User: How does a binder cover an exposed patch of aromatic and greasy side chains while satisfying the charges around it? The site belongs to a YD repeat-containing protein from Eubacteriales, possibly just one domain of it.

Target sequence: MKLIGYREANFRPDNGKGEEIKGYMIYLGNEIDPRRGGGMEAERQYLTQSKIDREGISLPELCGKDVNVYYNRYGKIASIRPMDD

Starting binder, a 92-residue minibinder: GEEIEEIVTFFANRKDSPNTKEFILVYKTKSGKYRAAKVTVKNGKIEKFNVLSFDEPKGTLIAMVSELADDLGFDFKDSSISLEEFKKYVAQ

Predicted starting complex, target first:
């Protein structure tokens, strides 16, 4: 699985009254078997900044690279790490 | 804010006190916008309604709120209910 990209997606109070909750939309891809189609199958996920900080995820370093995605028991992303090497 | 047309989905904090409950929800306004809010209910009455976000597409906002709810320990409860139905739910 490859980290295709990421962008800020924050929860912000209307008119700026309250605590901002930071996070990122991330875009992940898997190559499609060229005998069955072409390009990449893409998916979209959201990570809170709290989860990014807790798990030591570096989206700038991972972007454009192959990654391993780990899921918790609720099927949500627990962590993302480089695919070695 | 804008009047609520529909509660698209809502999540309830797993950690309740006897008289205080918290919710995170996505709602549609009568003007067709989608927003997220954190709602505090005390003794069956909405005490706080804190708008958290605006201007994301419906699907994106649902994905954001679903992940936020999981991160903060909130459980999914229901979707596609009216504001009146939500008020009845929290008044119990």
């Amino acid at each position: 699985m490859k980290l295709i990209g990421y962008r800020e997606a924050n929860f912000r109070p209307d008119n700026g009254k309250g605590e901002e909750i930071k996070g990122y939309m991330i875009y992940l891809g898997n190559e499609i078997d060229p005998r069955r189609g072409g390009g990449m199958e893409a998916e979209r996920q959201y990570l809170t900044q709290s989860k990014i900080d807790r798990e030591g995820i570096s989206l700038p370093e991972l972007c454009g690279k192959d990654v391993n995605v780990y899921y918790n028991r609720y099927g949500k992303i627990a962590s993302i790490r480089p695919m070695d090497d | 804010g804008e009047e609520i047309e529909e509660i698209v989905t809502f999540f309830a904090n797993r950690k309740d006190s006897p008289n205080t409950k918290e919710f995170i929800l996505v709602y549609k306004t009568k003007s067709g916008k989608y927003r997220a809010a954190k709602v505090t209910v005390k003794n069956g009455k909405i005490e706080k309604f804190n708008v958290l976000s605006f201007d994301e597409p419906k699907g994106t906002l649902i994905a954001m709120v679903s992940e936020l709810a999981d991160d903060l320990g909130f459980d999914f409860k229901d979707s596609s209910i009216s504001l009146e139905e939500f008020k009845k739910y929290v008044a119990q």

Reply: This binder lays a helix and neighbouring strands over the target's Phe11, Met25 and Tyr46, with salt bridges around the edge. All structures and binding effects here are a model's plausible guesses, computed rather than measured.

User: Each mutant alters the current lead, initially that binder. In its helix, Glu67 contacts target Tyr46 and Lys51, Leu68 target Phe11 and Ile21, and Asp71 target Thr48 and Arg54. What's the outcome of Glu67→Gln, Leu68→Tyr and Asp71→Arg?

Reply: A large predicted reduction, with no reliable pose. Removing acids that pair with target Lys51 and Arg54 may contribute, but the substitutions can't be separated.

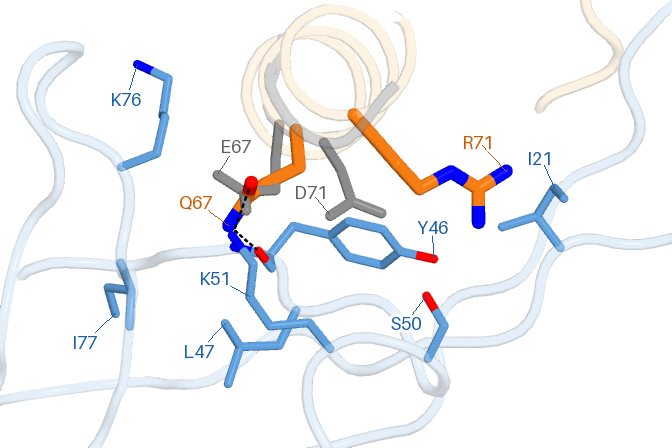
Glu67→Gln and Asp71→Arg near target Tyr46 and Lys51, with old side chains gray, new ones orange and target residues blue. The close-ups each come from a single predicted structure, whose polar contacts are dashed; the text goes by what most predictions agree on, which may be fewer bonds.

User: Binder Phe54 grazes target Arg12, Glu56 pairs with target Arg7, and Met64 rests on target Ala9, Phe11, Met25 and Tyr46. What happens with Phe54→His, Glu56→Asp and Met64→Leu?

Reply: Predicted binding decreases sharply, and no convincing complex forms. The shorter acid might not reach, or branched leucine might fit poorly.

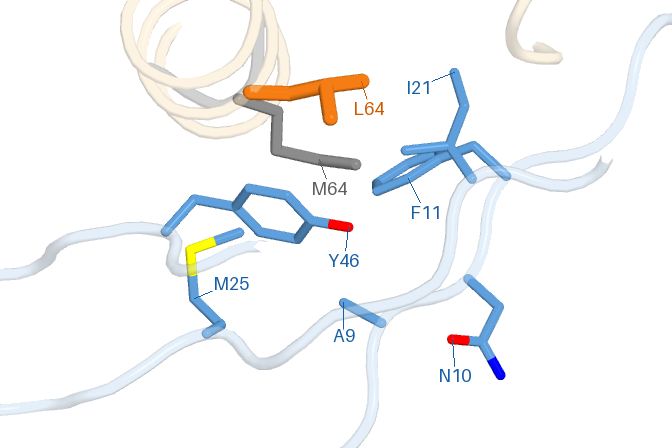
Met64→Leu beside target Ala9, Phe11, Met25 and Tyr46.

User: Categorise Glu67→Leu alone. The glutamate lies against target Tyr46 and forms a salt bridge with target Lys51.

Reply: Strongly affinity-reducing in the prediction, with no dependable placement. This version of the binder may rely on that charge pair.

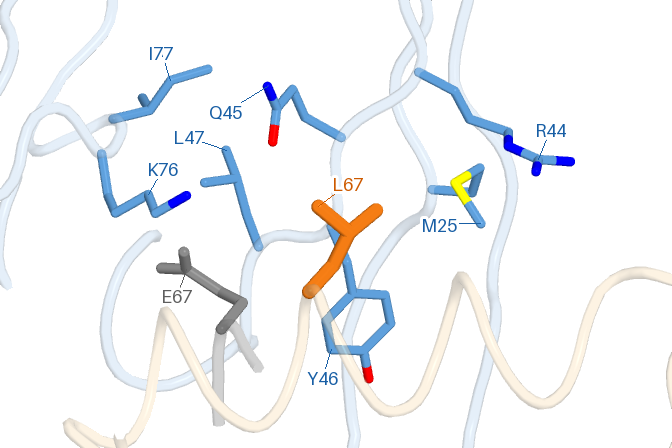
Glu67→Leu near target Gln45, Tyr46 and Ile77.

User: Binder Arg35 and Glu56 pair with target Asp14 and Arg7, while Asp70 contacts target Asn72 and Lys76. Does binding survive Arg35→Asn, Glu56→Phe and Asp70→Lys?

Reply: No, predicted binding weakens greatly and the pose is uncertain. Losing salt bridges while bringing a positive charge near target lysines could explain it.

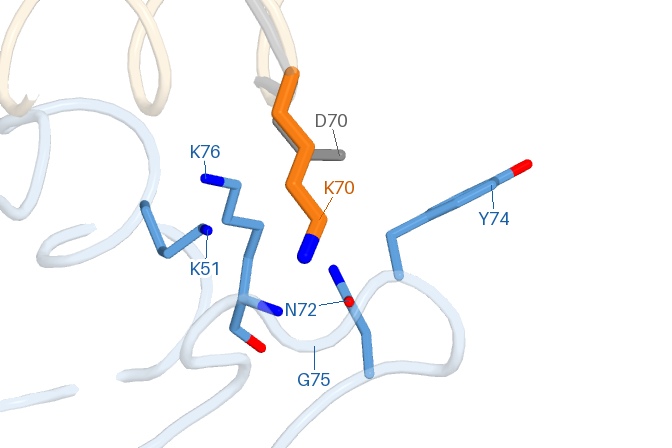
Asp70→Lys overlaid on the earlier pose, near target Lys51, Asn72 and Lys76.

User: What's the outcome of Phe54→Val, in the binder loop that only brushes target Arg12?

Reply: A large predicted improvement, making this the current lead. Val54 packs against target Phe11, and the neighbouring strand now makes backbone hydrogen bonds to target Arg12 and Asp14. A compact hydrophobic group probably seats better here than a ring.

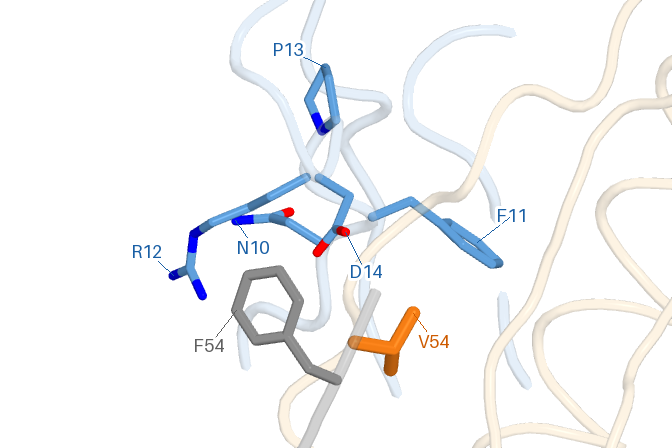
Phe54→Val beside target Phe11 and Arg12.

User: The helix's Val65 also touches target Phe11. What happens to binding with Val65→Trp?

Reply: It decreases steeply in the model. Tryptophan still reaches target Phe11, but the binder shifts, and its Arg35 and Val51 lose target Asp14. The indole is probably too bulky.

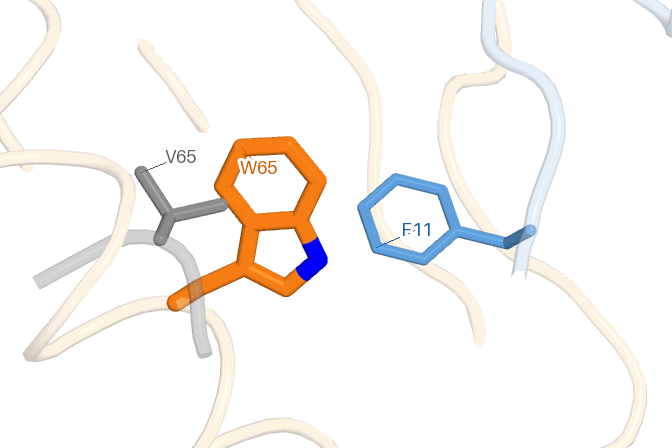
Val65→Trp beside target Phe11.

User: Categorise Met64→Ser. This helix methionine now covers target Ala9, Asn10, Phe11 and Tyr46.

Reply: Heavily affinity-reducing, by prediction, leaving no credible pose. Serine presumably leaves a hole in the middle of the hydrophobic interface.

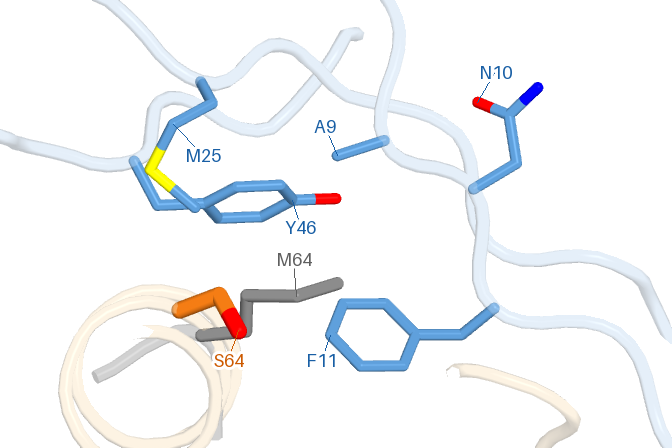
Met64→Ser among target Ala9, Phe11 and Tyr46.

User: On the binder's strand, Leu52 touches target Phe11, and Ser53 hydrogen-bonds to target Arg12 and Asp14. Glu67 still meets target Tyr46 and Lys51. Does binding survive Leu52→Phe, Ser53→Glu and Glu67→Leu?

Reply: No, it is predicted to weaken greatly. Phe52 adds target Ile21, but Glu53 sits near the like charge of target Asp14. Leu67 spreads toward target Met25 and Arg44, while binder Thr60 and Met64 lose target Arg44 and Tyr46, respectively. The helix may be seated less well.

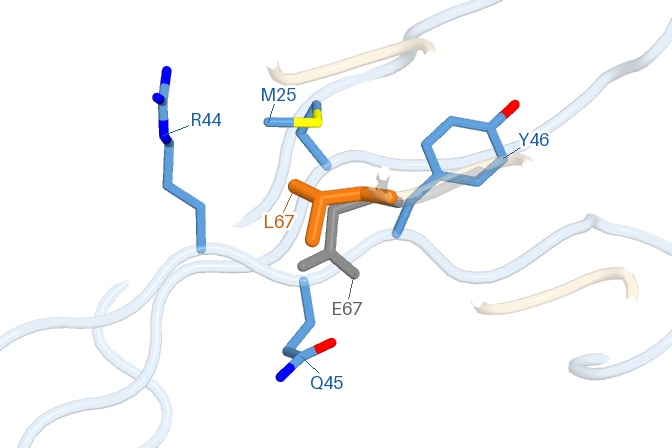
Glu67→Leu near target Met25, Arg44 and Tyr46, with the old binder overlaid on the new pose.

User: Binder Ala63, in the helix, hardly reaches target Tyr46. With Ser53 and Glu67 starting from those same contacts, what's the outcome of Ser53→Glu, Ala63→Ile and Glu67→Leu?

Reply: A large predicted reduction. Glu53 pairs with target Arg12 but approaches target Glu20, and its backbone bond moves to target Asn10, suggesting a slipped strand. Ile63 only skims target Arg44, and Leu67 contacts target Gln45, Tyr46 and Lys76 without replacing the salt bridge.

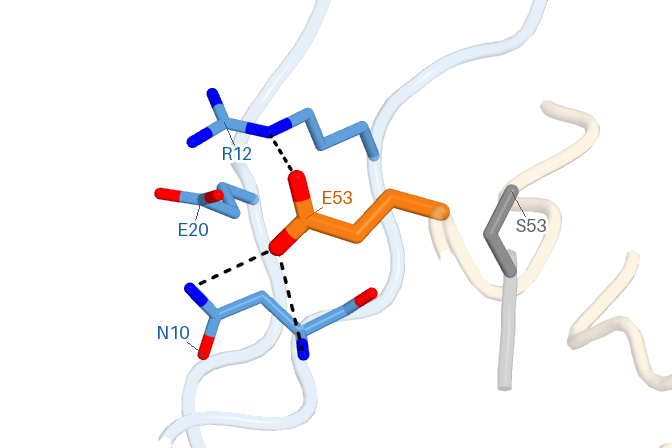
Ser53→Glu near target Asn10, Arg12 and Glu20, with the old binder overlaid on the new pose.

User: Binder Asp71 hydrogen-bonds to target Thr48 and pairs with target Arg54. What happens with Asp71→Phe?

Reply: Computed binding decreases markedly. The ring leans on target Ser50 and Lys51 but makes neither polar interaction, and binder Asp70 loses its salt bridge to target Lys51. This edge seems to favor an acid.

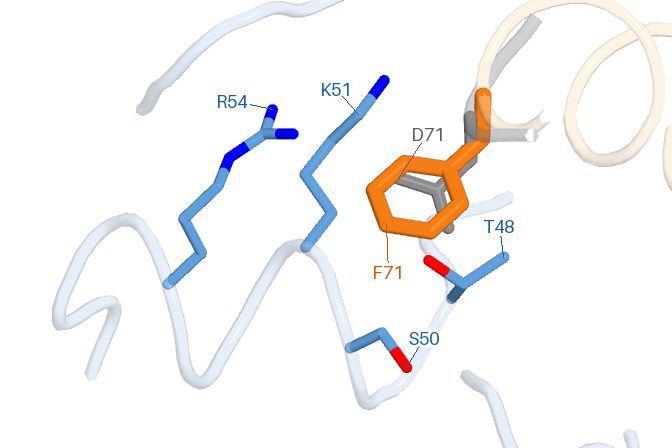
Asp71→Phe among target Thr48, Ser50, Lys51 and Arg54.

User: Categorise Asp70→Phe, Asp71→Ser and Asp75→Ala. The first acid engages target Lys51, Asn72 and Lys76, the second target Thr48 and Arg54, and the third just grazes target Tyr74.

Reply: Strongly affinity-reducing, as modelled. Phe70 keeps only target Lys76, Ser71 scarcely meets target Thr48, and Ala75 has no lasting partner. Stripping acids from opposite a basic patch is the likely cost.

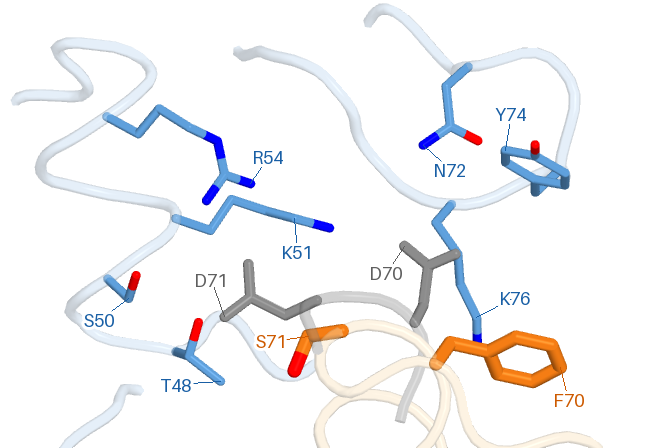
Asp70→Phe and Asp71→Ser near target Thr48, Lys51, Arg54 and Lys76.

User: Binder Leu52 touches target Phe11, Ser53 bonds to target Arg12 and Asp14, and Ala63 brushes target Tyr46. Does binding survive Leu52→Phe, Ser53→Glu and Ala63→Ile?

Reply: Yes, and it is predicted to improve, so this becomes the current lead. Phe52 spans target Phe11 and Ile21, and Ile63 packs against target Met25, Arg44 and Gln45. Glu53 keeps the backbone bond to target Arg12, despite the nearby charge of target Asp14. Added packing probably helps, though no substitution is isolated. Both related mutants carried Leu67, which points to it as their liability.

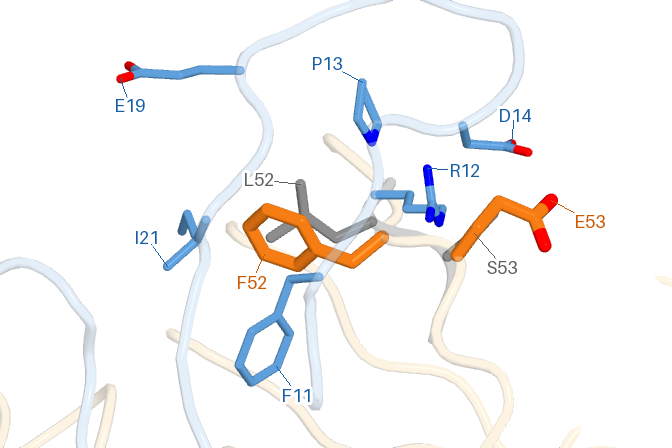
Ser53→Glu and Leu52→Phe beside target Phe11, Arg12, Asp14 and Ile21.

User: What's the outcome of Asp71→Glu? The aspartate contacts target Thr48, Lys51 and Arg54.

Reply: No meaningful predicted shift, so aspartate stays. Glutamate keeps the salt bridge to target Arg54 and moves its hydrogen bond from target Thr48 to Ser50. Charge appears to matter more than length.

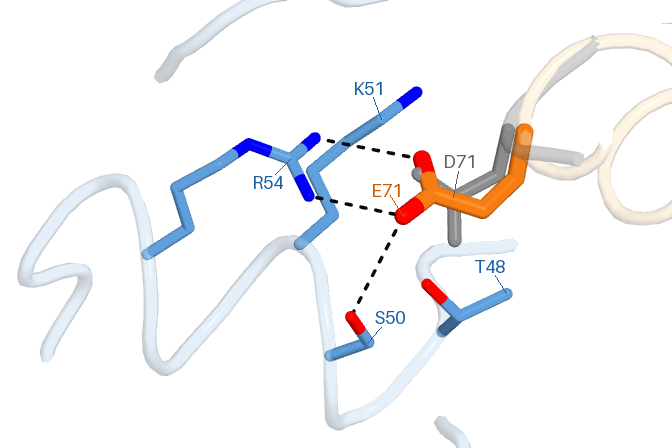
Asp71→Glu among target Thr48, Ser50 and Arg54.

User: Binder Ile63 rests on target Met25, Arg44 and Gln45. What happens with Ile63→Met?

Reply: Predicted binding stays put, and isoleucine is kept. Methionine covers the same residues, suggesting that either nonpolar shape serves.

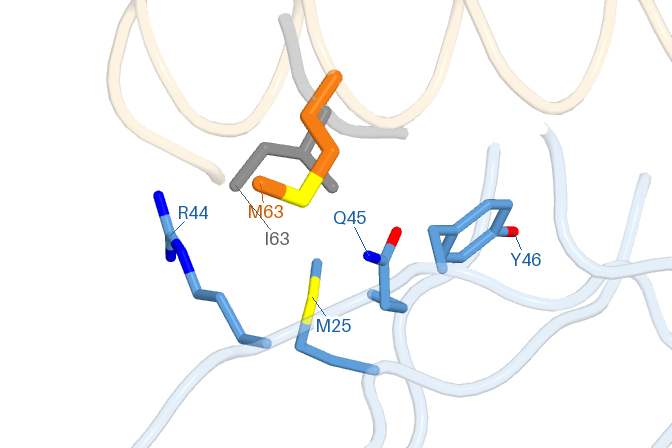
Ile63→Met beside target Met25, Arg44 and Gln45.

User: Categorise Val54→Gly, at the loop residue lying against target Phe11.

Reply: Sharply affinity-reducing in the model. Glycine holds no stable contact, the binder shifts, and its Val51 loses the backbone bond to target Asp14. With phenylalanine also inferior, this position seems to need a modest side chain that steadies the strand.

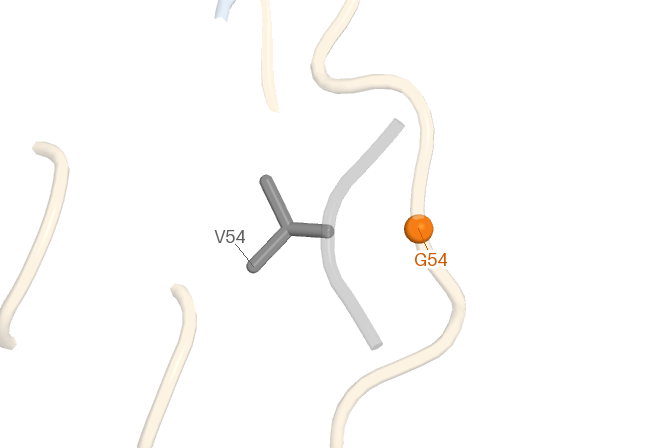
Val54→Gly with the old binder overlaid on the new pose, and no target residue near enough to draw.

User: Binder Val51 makes that backbone bond to target Asp14, Glu67 contacts target Tyr46, Lys51 and Lys76, and Asp75 skims target Tyr74. Does binding survive Val51→Lys, Glu67→Leu and Asp75→Glu?

Reply: Yes, and the prediction improves, giving a new current lead. Binder Lys51 keeps the backbone bond and packing with target Asp14, Leu67 nestles against target Tyr46 and Ile77, and Glu75 has no regular partner. Binder Ala36 also gains target Phe11. Leu67 featured in earlier losses, so its effect apparently depends on context, perhaps on Phe52 and Ile63 being present together. The credit can't be divided.

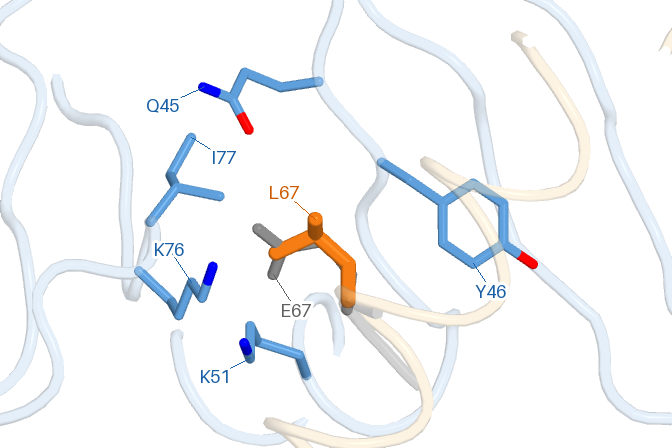
Glu67→Leu near target Tyr46, Lys51 and Ile77.

User: What's the outcome of Ile63→Arg, where isoleucine covers target Met25, Arg44 and Gln45?

Reply: A large predicted reduction. Arginine hydrogen-bonds to target Gln45 and the backbone of target Arg44, but gives up the packing, and binder Thr60, Met64 and Leu67 lose contacts too. Those bonds probably can't replace a nonpolar fit.

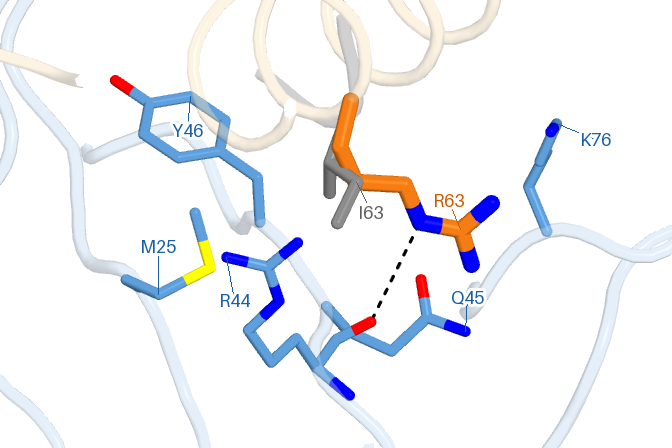
Ile63→Arg beside target Met25, Arg44 and Gln45.

User: Binder Ala36 touches target Phe11, Asp70 engages target Lys51, Asn72 and Lys76, and Asp71 target Thr48, Lys51 and Arg54. What happens with Ala36→Lys, Asp70→Ser and Asp71→Glu?

Reply: Predicted binding decreases greatly, with no trustworthy pose. Glu71 was tolerated earlier, so suspicion falls on crowding the aromatic patch with lysine or losing Asp70.

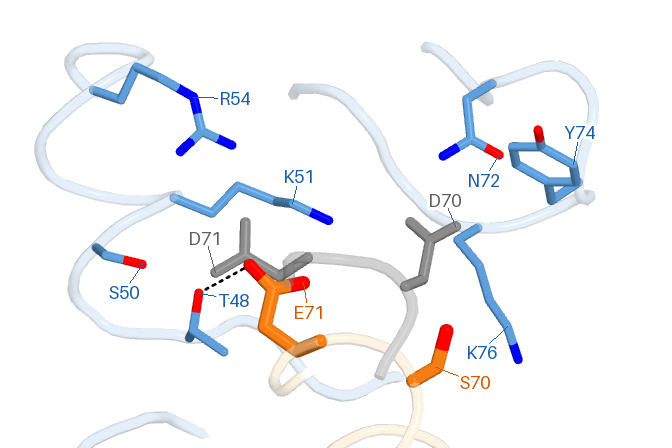
Asp71→Glu and Asp70→Ser near target Lys51, Arg54, Asn72 and Lys76.

User: Categorise Asp55→Ser. This binder loop residue makes only glancing contact with target Arg12.

Reply: Strongly affinity-reducing, by prediction. Serine has no persistent partner, and binder Thr60 loses target Met25 and Arg44 as Met64 and Leu67 move onto that area. So faint a contact doesn't explain the loss, though the aspartate might shape the loop.

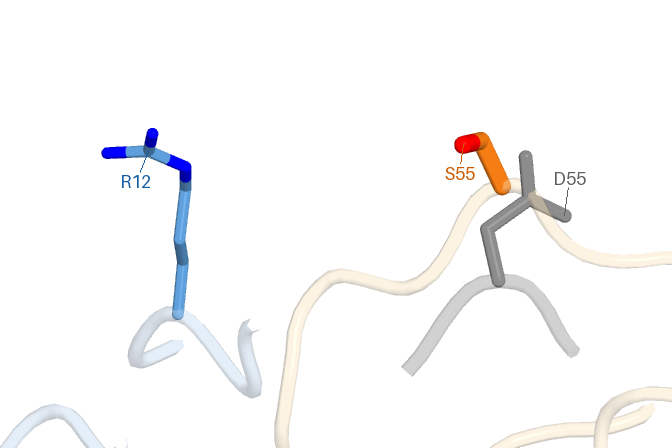
Asp55→Ser near target Arg12.

User: Which design is best overall, and what does this target want?

Reply: The best carries Val51→Lys, Leu52→Phe, Ser53→Glu, Phe54→Val, Ala63→Ile, Glu67→Leu and Asp75→Glu. Its modelled interface is confident, and it is predicted to bind far better than the start.

Final sequence: GEEIEEIVTFFANRKDSPNTKEFILVYKTKSGKYRAAKVTVKNGKIEKFNKFEVDEPKGTLIIMVSLLADDLGFEFKDSSISLEEFKKYVAQ

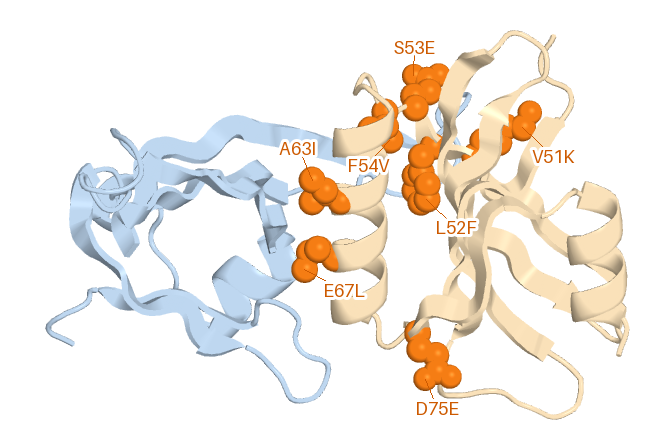
The whole final complex, with the target pale blue, the binder pale orange and side chains that differ from the start as orange spheres.

The predictions favor a close hydrophobic fit around target Phe11, supplied by binder Ala36, Phe52, Val54, Met64, Val65 and Leu68. Size matters, with valine preferred at 54, a long nonpolar chain at 64 and no tryptophan at 65. Isoleucine or methionine suits binder position 63, against target Met25, whereas arginine does not.

They also favor backbone bonds from binder positions 51 and 53 to target Asp14 and Arg12, and acids at binder 70 and 71 facing target Lys51 and Arg54. Binder Asp55 is worth keeping, as is Glu56 opposite target Arg7, though the latter was never changed alone. Leucine at binder 67 is favored only in the final combination. The changes to avoid are those that hollow out or overfill the hydrophobic centre, displace the strand, or remove the acids at binder 70 and 71.